# Antibody Fv variants against the RNA-binding domain of ribosomal protein uS4

Target, the S4 RNA-binding domain of small ribosomal subunit protein uS4 from Methanosarcina acetivorans: RRLQTQVLRLGLARTVIQARQFITHGHIAINGRKATIPGMLVSKEDEMHIGYYGNSPLKNESHPE

Starting antibody Fv: VH: EVQLVQSGAEVKKPGASVKVSCKASGYTFTDSLLHWVRQAPGQGLEWIGGINPESGSTIYRRKFQGRVTMTADTSTSTVYMELSSLRSEDTAVYYCARREYKGLDYWGQGTLVTVSS VL: DVQVTQSPSSLSASVGDRVTITCRSSQSLLNSNGINVLSWYLHKPGKAPQLLIYEASTRESGVPDRFSGSGSGTDFTLTISSLQPEDFATYYCMQGFTAPLTFGQGTKVEIK

Modelled complex:
Amino acid sequence: RRLQTQVLRLGLARTVIQARQFITHGHIAINGRKATIPGMLVSKEDEMHIGYYGNSPLKNESHPE
Amino acid sequence: EVQLVQSGAEVKKPGASVKVSCKASGYTFTDSLLHWVRQAPGQGLEWIGGINPESGSTIYRRKFQGRVTMTADTSTSTVYMELSSLRSEDTAVYYCARREYKGLDYWGQGTLVTVSS
Amino acid sequence: DVQVTQSPSSLSASVGDRVTITCRSSQSLLNSNGINVLSWYLHKPGKAPQLLIYEASTRESGVPDRFSGSGSGTDFTLTISSLQPEDFATYYCMQGFTAPLTFGQGTKVEIK
Repeated sequence: RRLQTQVLRLGLARTVIQARQFITHGHIAINGRKATIPGMLVSKEDEMHIGYYGNSPLKNESHPE
Repeated sequence: EVQLVQSGAEVKKPGASVKVSCKASGYTFTDSLLHWVRQAPGQGLEWIGGINPESGSTIYRRKFQGRVTMTADTSTSTVYMELSSLRSEDTAVYYCARREYKGLDYWGQGTLVTVSS
Repeated sequence: DVQVTQSPSSLSASVGDRVTITCRSSQSLLNSNGINVLSWYLHKPGKAPQLLIYEASTRESGVPDRFSGSGSGTDFTLTISSLQPEDFATYYCMQGFTAPLTFGQGTKVEIK
């Protein structure tokens, strides 16, 4: 099962296209470690430990710069 | 039309187990996680855990680990939640709900579980 | 775990009143795409909860315009612009940003 599909099912993205973008831009983590390959296979154990990566640039959209 | 239909009310004694079912229809069963949420009398909503019906992978709130088991049967589009070692404080209405990017967008009708001596 | 806290716990209001409920999160709920992963639910005794607002400010299909959501990051507000008889219920916010999913303790809106 692919990381992009699990990101979608967990409700972390609206569409699979958005899920791929989040992953390739470094915004997704598995067990707290960044994962950047949308097509990578995710184990049954890991799929429920997918989340947003820490200091994501996108969460600072209104960045002072 | 998305529907989640749950099994009927249960009365149990302390120490017993209860298994509640949730049958899904109106969408592709394996495309969304199903979550369980309960409400004890006079209390708010409490998340119990969720299951990926395709893989059978689960995640449980820590307080329920060791007492809760969630399973899925894709042939009947049904998820089950089993809670063991029941206590009086487990008396609650138990809901299944579909997880999407919006949150929990469709809910079952609820199943009252009463635990009494 | 992310905590969400609602205020007030209850309120009394009359039909036609403007009602405001707040939800505060212990962590930012703003995701990588600039979307706040917070939803609001209405719950009446004997019925299933109903999704009202998702992504902090978007109304679910079929939800009347008098319901609106606002806020970002850690502070969120549900507003009912003109309370109707069917709106007397308990309201919950929920964060969907990270497991475990957590609800506010609820706000009971009662008839005055």

The modelled site on the target includes a helix and adjoining loop (Gln6, Arg9, Leu10, Gly11, Arg14), a patch formed by Lys44, Glu47 and Met48, and the aromatic residues Phe22, His27, Tyr52 and Tyr53. Antibody residues are labelled HC (heavy chain) or LC (light chain) and numbered sequentially along each chain; unlabelled residues belong to the target.

All structures and binding effects are computed and await experimental confirmation. Each variant is compared with the reference, the best design so far. The first reference is the starting Fv, which cannot be placed reliably on the target.

## 1. HC E54L

HC E54L is predicted to weaken affinity for the target. It replaces a CDR-H2 carboxylate with a hydrophobic side chain. Losing an acid could be costly against an arginine-bearing site, but neither design has a dependable pose, so contacts cannot explain the result. HC Glu54 stays.

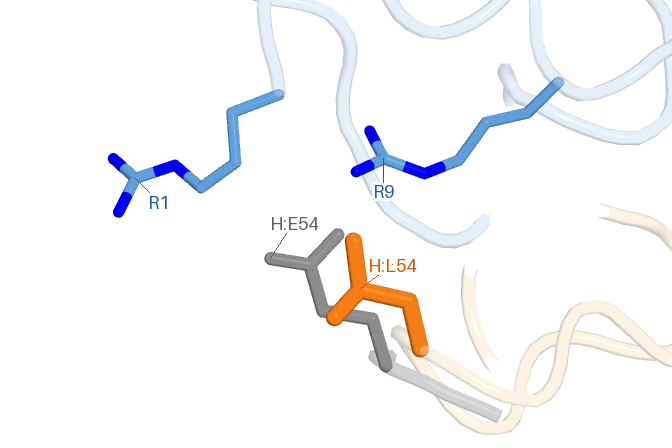
HC E54L near target Arg1 and Arg9, with the old side chain in gray, the new one in orange and target residues in blue. Dashes in these pictures mark polar contacts in a single prediction; the description keeps to bonds found in a majority of the models.

## 2. LC P100R

LC P100R appears to improve modelled binding and is carried forward. It exchanges a rigid CDR-L3 proline for a flexible, positively charged residue. LC Arg100 makes no consistent contact with the target, so the benefit may be indirect, perhaps through the conformation of the loop.

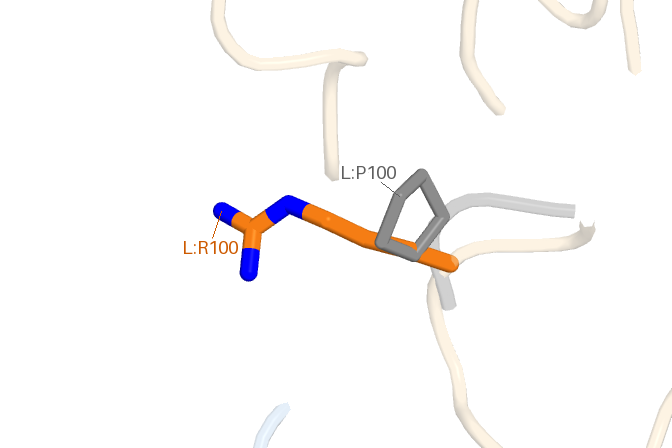
LC P100R, with no target residue close enough to draw.

## 3. HC S32H

Modelling suggests that, with HC S32H, the Fv gains a great deal of affinity. Serine and histidine both only graze Arg9 from this CDR-H1 position. Elsewhere, HC Arg99 in CDR-H3 now rests against Leu10 and hydrogen-bonds to its backbone, so the larger ring may help organize the neighbouring loops. This variant becomes the reference.

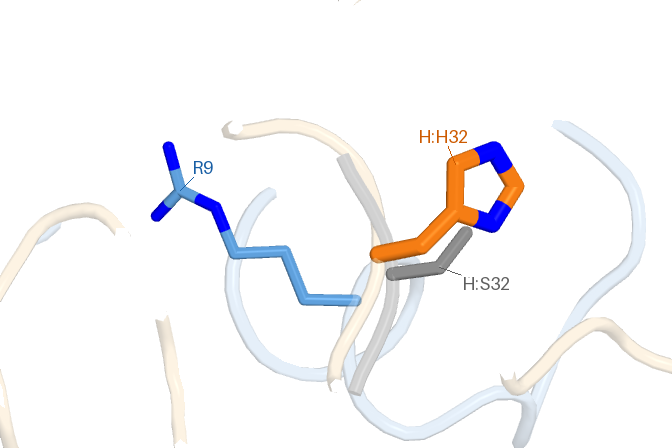
HC S32H beside target Arg9.

## 4. LC L30S

Applied to the reference, LC L30S is predicted to be roughly binding-neutral and is not kept. The CDR-L1 leucine only brushes Asn55, and the smaller serine finds no lasting partner. A nearby hydrogen bond from LC Ser32 to His27 also disappears, suggesting that neither interaction contributes much.

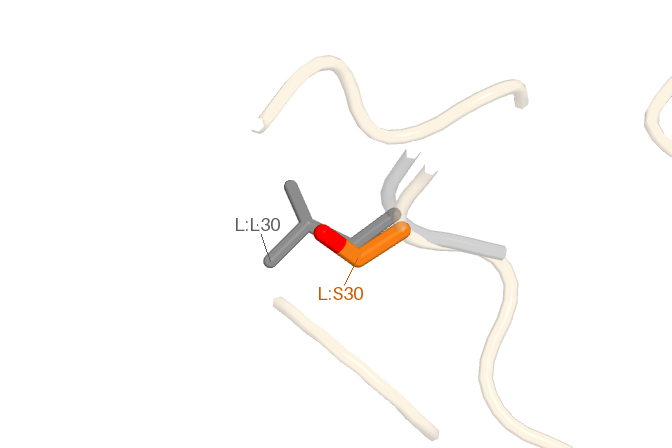
LC L30S, with no target residue within drawing range.

## 5. HC Y101V

In brief, the prediction for HC Y101V is much worse. The CDR-H3 tyrosine lies against Arg14, whereas the valine variant has no well-defined pose. An aromatic ring offers arginine a broad, flat surface that a short, branched side chain probably cannot replace. The tyrosine is retained.

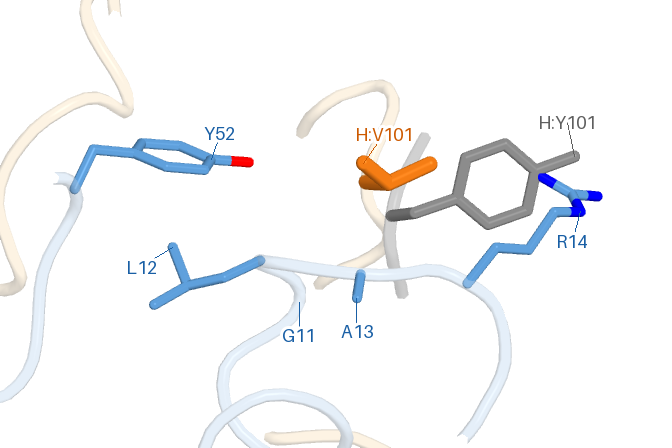
HC Y101V with target Gly11, Leu12, Ala13, Arg14 and Tyr52.

## 6. LC T58N

LC T58N leaves computed affinity about as it is. Neither threonine nor asparagine engages the target consistently from this CDR-L2 position, which likely explains why one small polar residue can stand in for the other. The reference is unchanged.

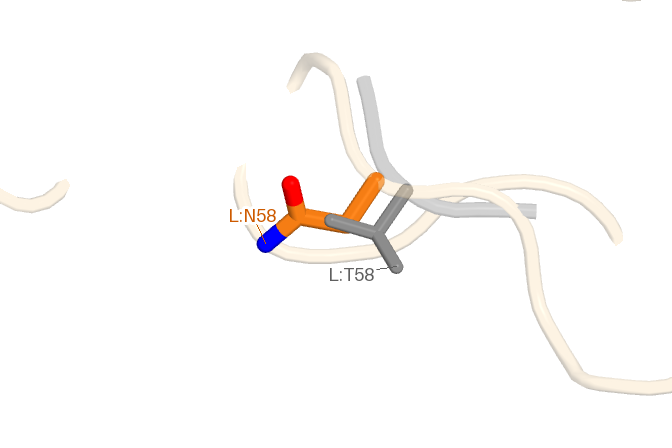
LC T58N, with no target residue near enough to show.

## 7. HC N52E

HC N52E appears to impair modelled binding severely and is discarded. In CDR-H2, HC Asn52 hydrogen-bonds to Gln6 and Glu47; with glutamate, the Fv can no longer be positioned with confidence. Glutamate is longer, lacks the amide hydrogen-bond donor and would bring negative charge close to Glu47, any of which could disrupt this arrangement.

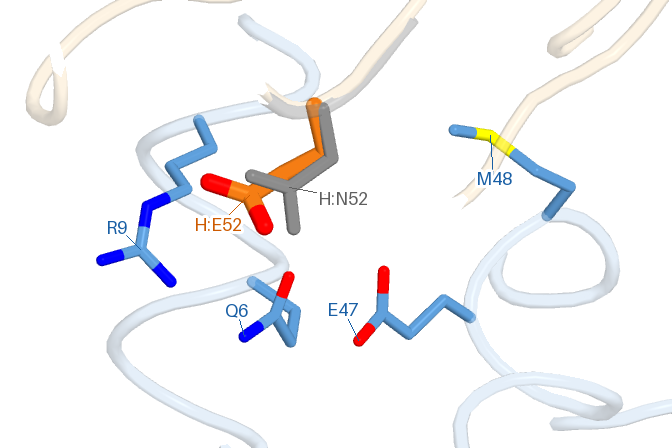
HC N52E laid onto the earlier design's pose, with target Gln6, Arg9, Glu47 and Met48.

## 8. LC S32R

Modelling suggests that the Fv gains affinity with LC S32R. The CDR-L1 serine touches His27 and hydrogen-bonds to it. Arginine gives up that bond but lies against both His27 and Tyr53, while LC Asn33 now contacts His27 and supplies a hydrogen bond. Across the interface, HC Asn52 gains packing with Arg9, and HC Glu54 loses its salt bridge to that residue. Wider coverage of the aromatic patch plausibly accounts for the gain, and the mutation joins the reference.

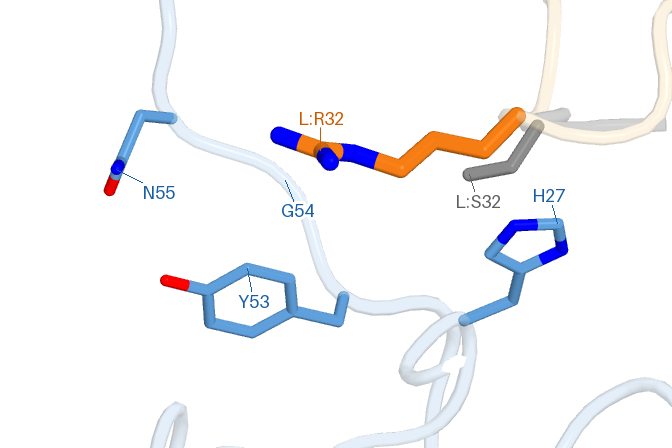
LC S32R with target His27, Tyr53, Gly54 and Asn55.

## 9. HC Y101H

Applied to the reference, HC Y101H strongly disfavors predicted binding and is dropped. Histidine still meets Arg14. HC Asn52 and HC Glu54 stop packing against Arg9, although HC Glu54 forms a salt bridge with it and HC Ser57 reaches Met48. Contact with Arg14 alone therefore seems insufficient; tyrosine's larger ring or its hydroxyl may matter.

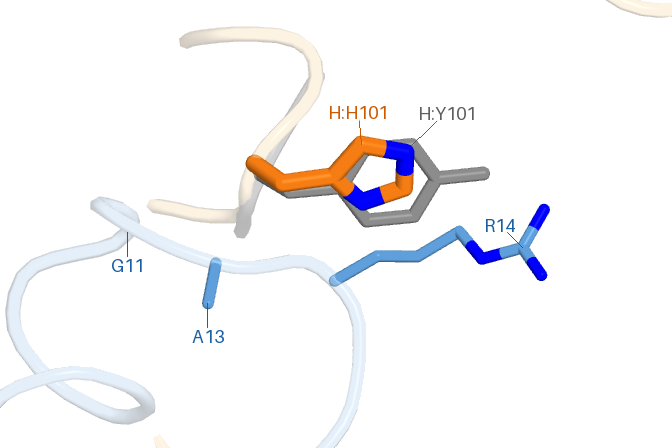
HC Y101H with target Gly11, Ala13 and Arg14.

## 10. HC S55Q

In short, HC S55Q is computed to be far worse. The CDR-H2 serine touches Arg1 and hydrogen-bonds to Glu47. Glutamine keeps the backbone hydrogen bond to Lys44 but loses Arg1 and merely rests against Glu47. HC Ser57 switches its hydrogen bond from the Lys44 backbone to Glu47, and the loop's packing against Arg9 gives way to an HC Glu54 salt bridge. The longer side chain probably fits this compact polar network poorly, and serine stays.

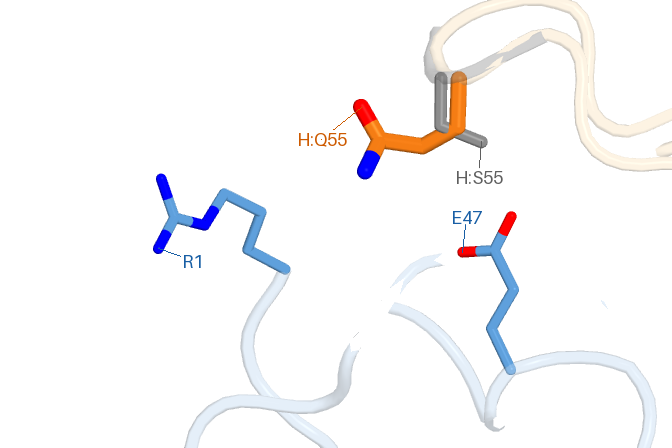
HC S55Q with target Arg1 and Glu47.

## 11. HC G50Y

HC G50Y is expected to weaken affinity sharply and is not adopted. This CDR-H2 glycine has no persistent target contact, yet replacing it leaves the pose unresolved. A likely reading is that a bulky ring crowds neighbouring antibody residues or takes up space the target needs.

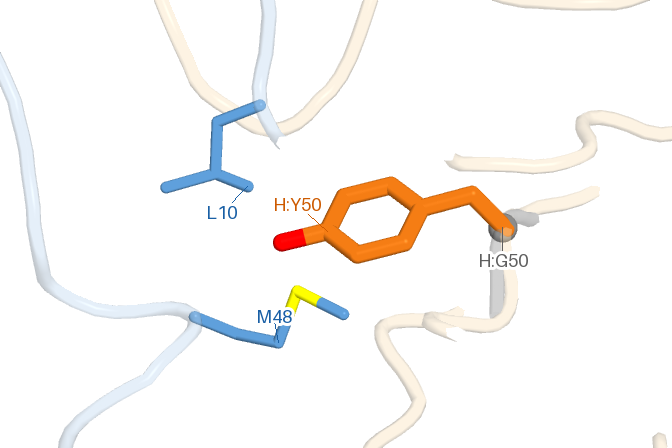
HC G50Y laid onto the earlier design's pose, with target Leu10 and Met48.

## 12. HC Y101Q

HC Y101Q appears to impair computed binding greatly. The ring that lies against Arg14 is removed, and no reliable pose remains. Valine, histidine and glutamine all fall well short, which suggests that the position needs a large aromatic side chain more than hydrophobicity or polarity alone. The reference keeps tyrosine.

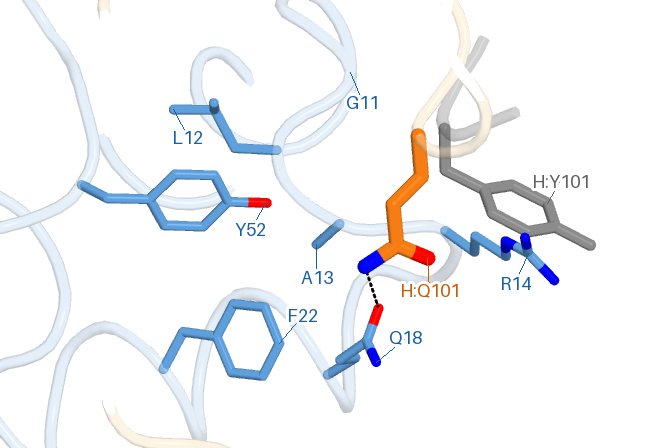
HC Y101Q with target Gly11 through Arg14, Gln18, Phe22 and Tyr52.

## 13. HC L33D

Modelling suggests a large loss of affinity with HC L33D, which is set aside. The CDR-H1 leucine nestles among Arg9, Leu10 and Met48 and shares a main-chain hydrogen bond with Arg9. Aspartate forms a salt bridge with Arg9 but keeps only the Met48 packing.

The pose moves, bringing new contacts that include HC Ile59 with His49 and LC Asn31 hydrogen-bonded to Tyr52. However, the hydrogen bonds from HC Asn52 to Gln6 and from HC Arg99 to the Leu10 backbone are lost. A charge pair apparently cannot replace the nonpolar fit here.

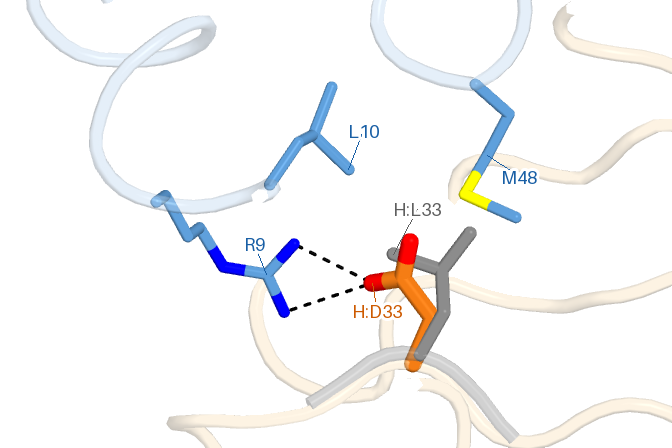
HC L33D, with the old binder laid onto the new pose beside target Arg9, Leu10 and Met48.

## 14. LC V37A

Applied to the reference, LC V37A disfavors modelled binding. The CDR-L1 valine sits against Tyr52, which alanine hardly reaches. HC Asp31 and HC Glu54 gain salt bridges to Arg9 as CDR-H2 loses its packing there. Reduced nonpolar contact with the Tyr52 ring is the simplest explanation, and valine is retained.

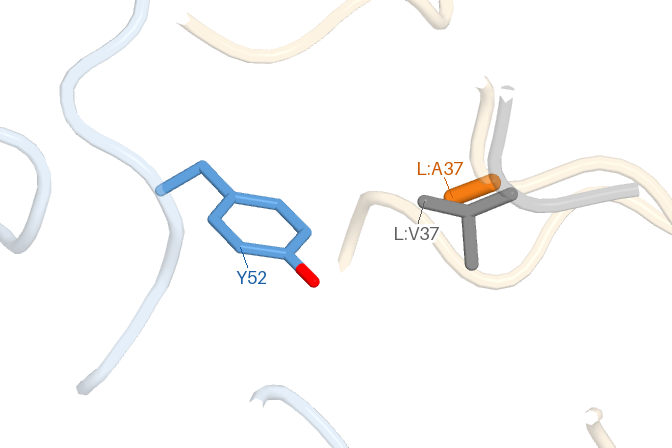
LC V37A beside target Tyr52.

## 15. HC S55K

Put briefly, the prediction for HC S55K is much worse. The backbone hydrogen bond to Lys44 survives, but serine's contacts with Arg1 and Glu47 do not, and the loop's other contacts rearrange much as with glutamine. Lysine forms no salt bridge to Glu47 despite its complementary charge. Both replacements point to a need for a small hydrogen-bonding residue, and serine remains.

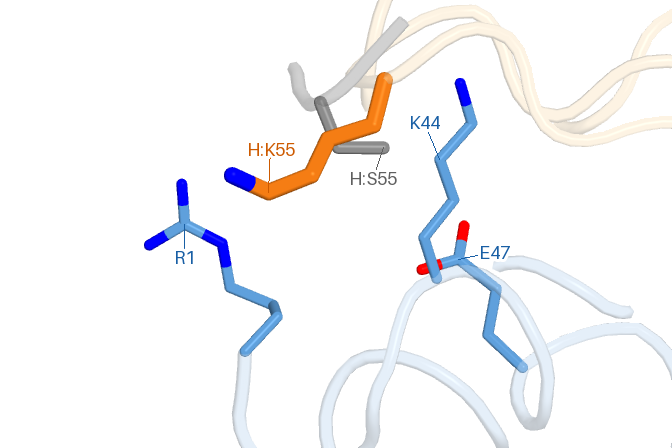
HC S55K with target Arg1, Lys44 and Glu47.

## 16. HC I59T

HC I59T leaves predicted affinity essentially unchanged and is not carried forward. Both β-branched residues contact Met48 from CDR-H2. The Fv repositions: HC Glu54 pairs with Arg9, HC Arg99 hydrogen-bonds to the Gly11 backbone and LC Ala99 meets Met48, while HC Asn52 leaves Arg9. These changes may roughly balance.

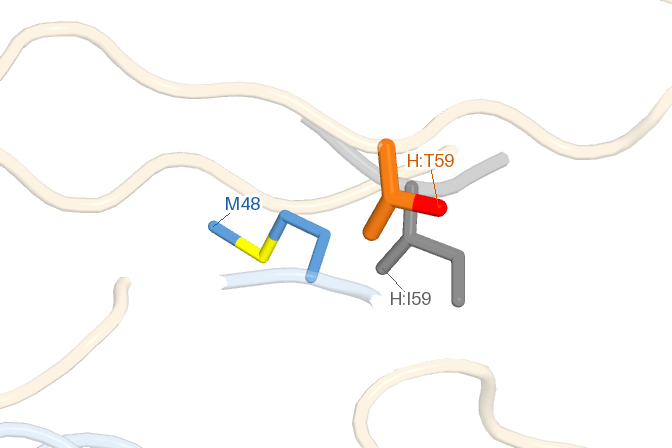
HC I59T beside target Met48.

## 17. HC S57R

HC S57R appears to impair modelled binding substantially and is not kept. Like the CDR-H2 serine, arginine hydrogen-bonds to the Lys44 backbone and contacts Lys44 and Glu47, and it also reaches Met48. However, HC Leu33 loses Met48, HC Asn52 loses Arg9, and HC Arg99 no longer bonds to the Leu10 backbone. The long side chain seems to gain its contact at the expense of more useful ones.

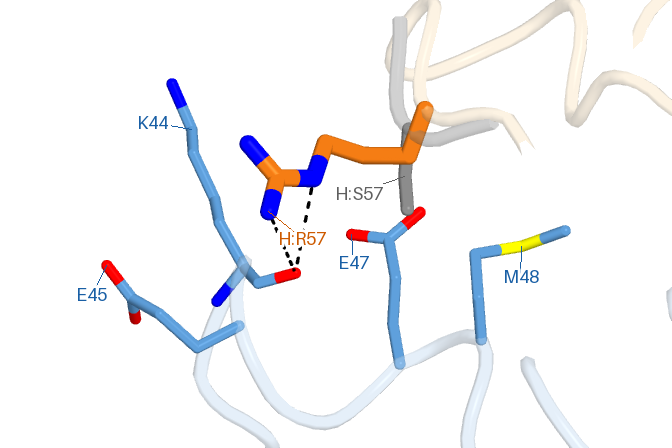
HC S57R with target Lys44, Glu45, Glu47 and Met48.

## Best design and target preferences

The best design carries HC S32H + LC S32R + LC P100R. It is predicted to bind far better than the starting Fv, with moderate confidence in the modelled interface.

Final Fv: VH: EVQLVQSGAEVKKPGASVKVSCKASGYTFTDHLLHWVRQAPGQGLEWIGGINPESGSTIYRRKFQGRVTMTADTSTSTVYMELSSLRSEDTAVYYCARREYKGLDYWGQGTLVTVSS VL: DVQVTQSPSSLSASVGDRVTITCRSSQSLLNRNGINVLSWYLHKPGKAPQLLIYEASTRESGVPDRFSGSGSGTDFTLTISSLQPEDFATYYCMQGFTARLTFGQGTKVEIK

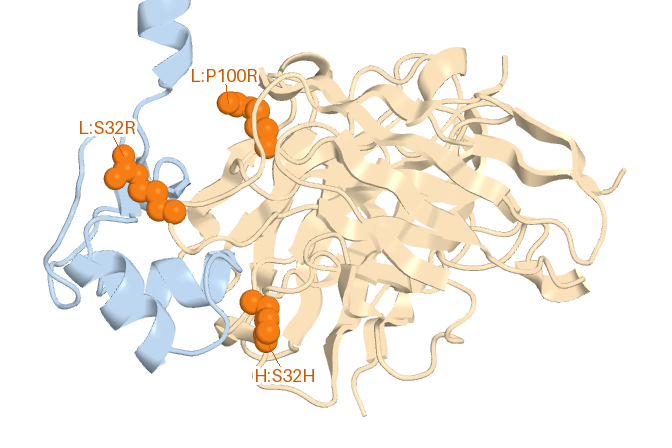
The whole final complex, with the target in pale blue, the Fv in pale orange and the side chains that differ from the start as orange spheres.

On the heavy chain, the predictions favor a nonpolar HC Leu33 against Arg9, Leu10 and Met48, a large aromatic HC Tyr101 against Arg14, and HC Arg99 bonded to the Leu10 backbone. Around Gln6, Lys44 and Glu47, they favor compact, neutral hydrogen-bonding residues at HC Asn52, HC Ser55 and HC Ser57.

On the light chain, they favor covering the target's aromatic patch, with the long LC Arg32 on His27 and Tyr53, the LC Asn33 amide at His27 and the nonpolar LC Val37 on Tyr52. HC His32 and LC Arg100 seem to help indirectly, while LC Leu30, LC Thr58 and HC Ile59 each tolerate the polar replacement tested.

The predictions argue against bulk at HC positions 50, 55 and 57, acids at HC 33 and 52, leucine at HC 54, and smaller side chains at HC 101 and LC 37. Added salt bridges to Arg9 accompany several variants with weaker predicted binding, so this target appears to reward close packing and well-placed hydrogen bonds more than extra charge pairs.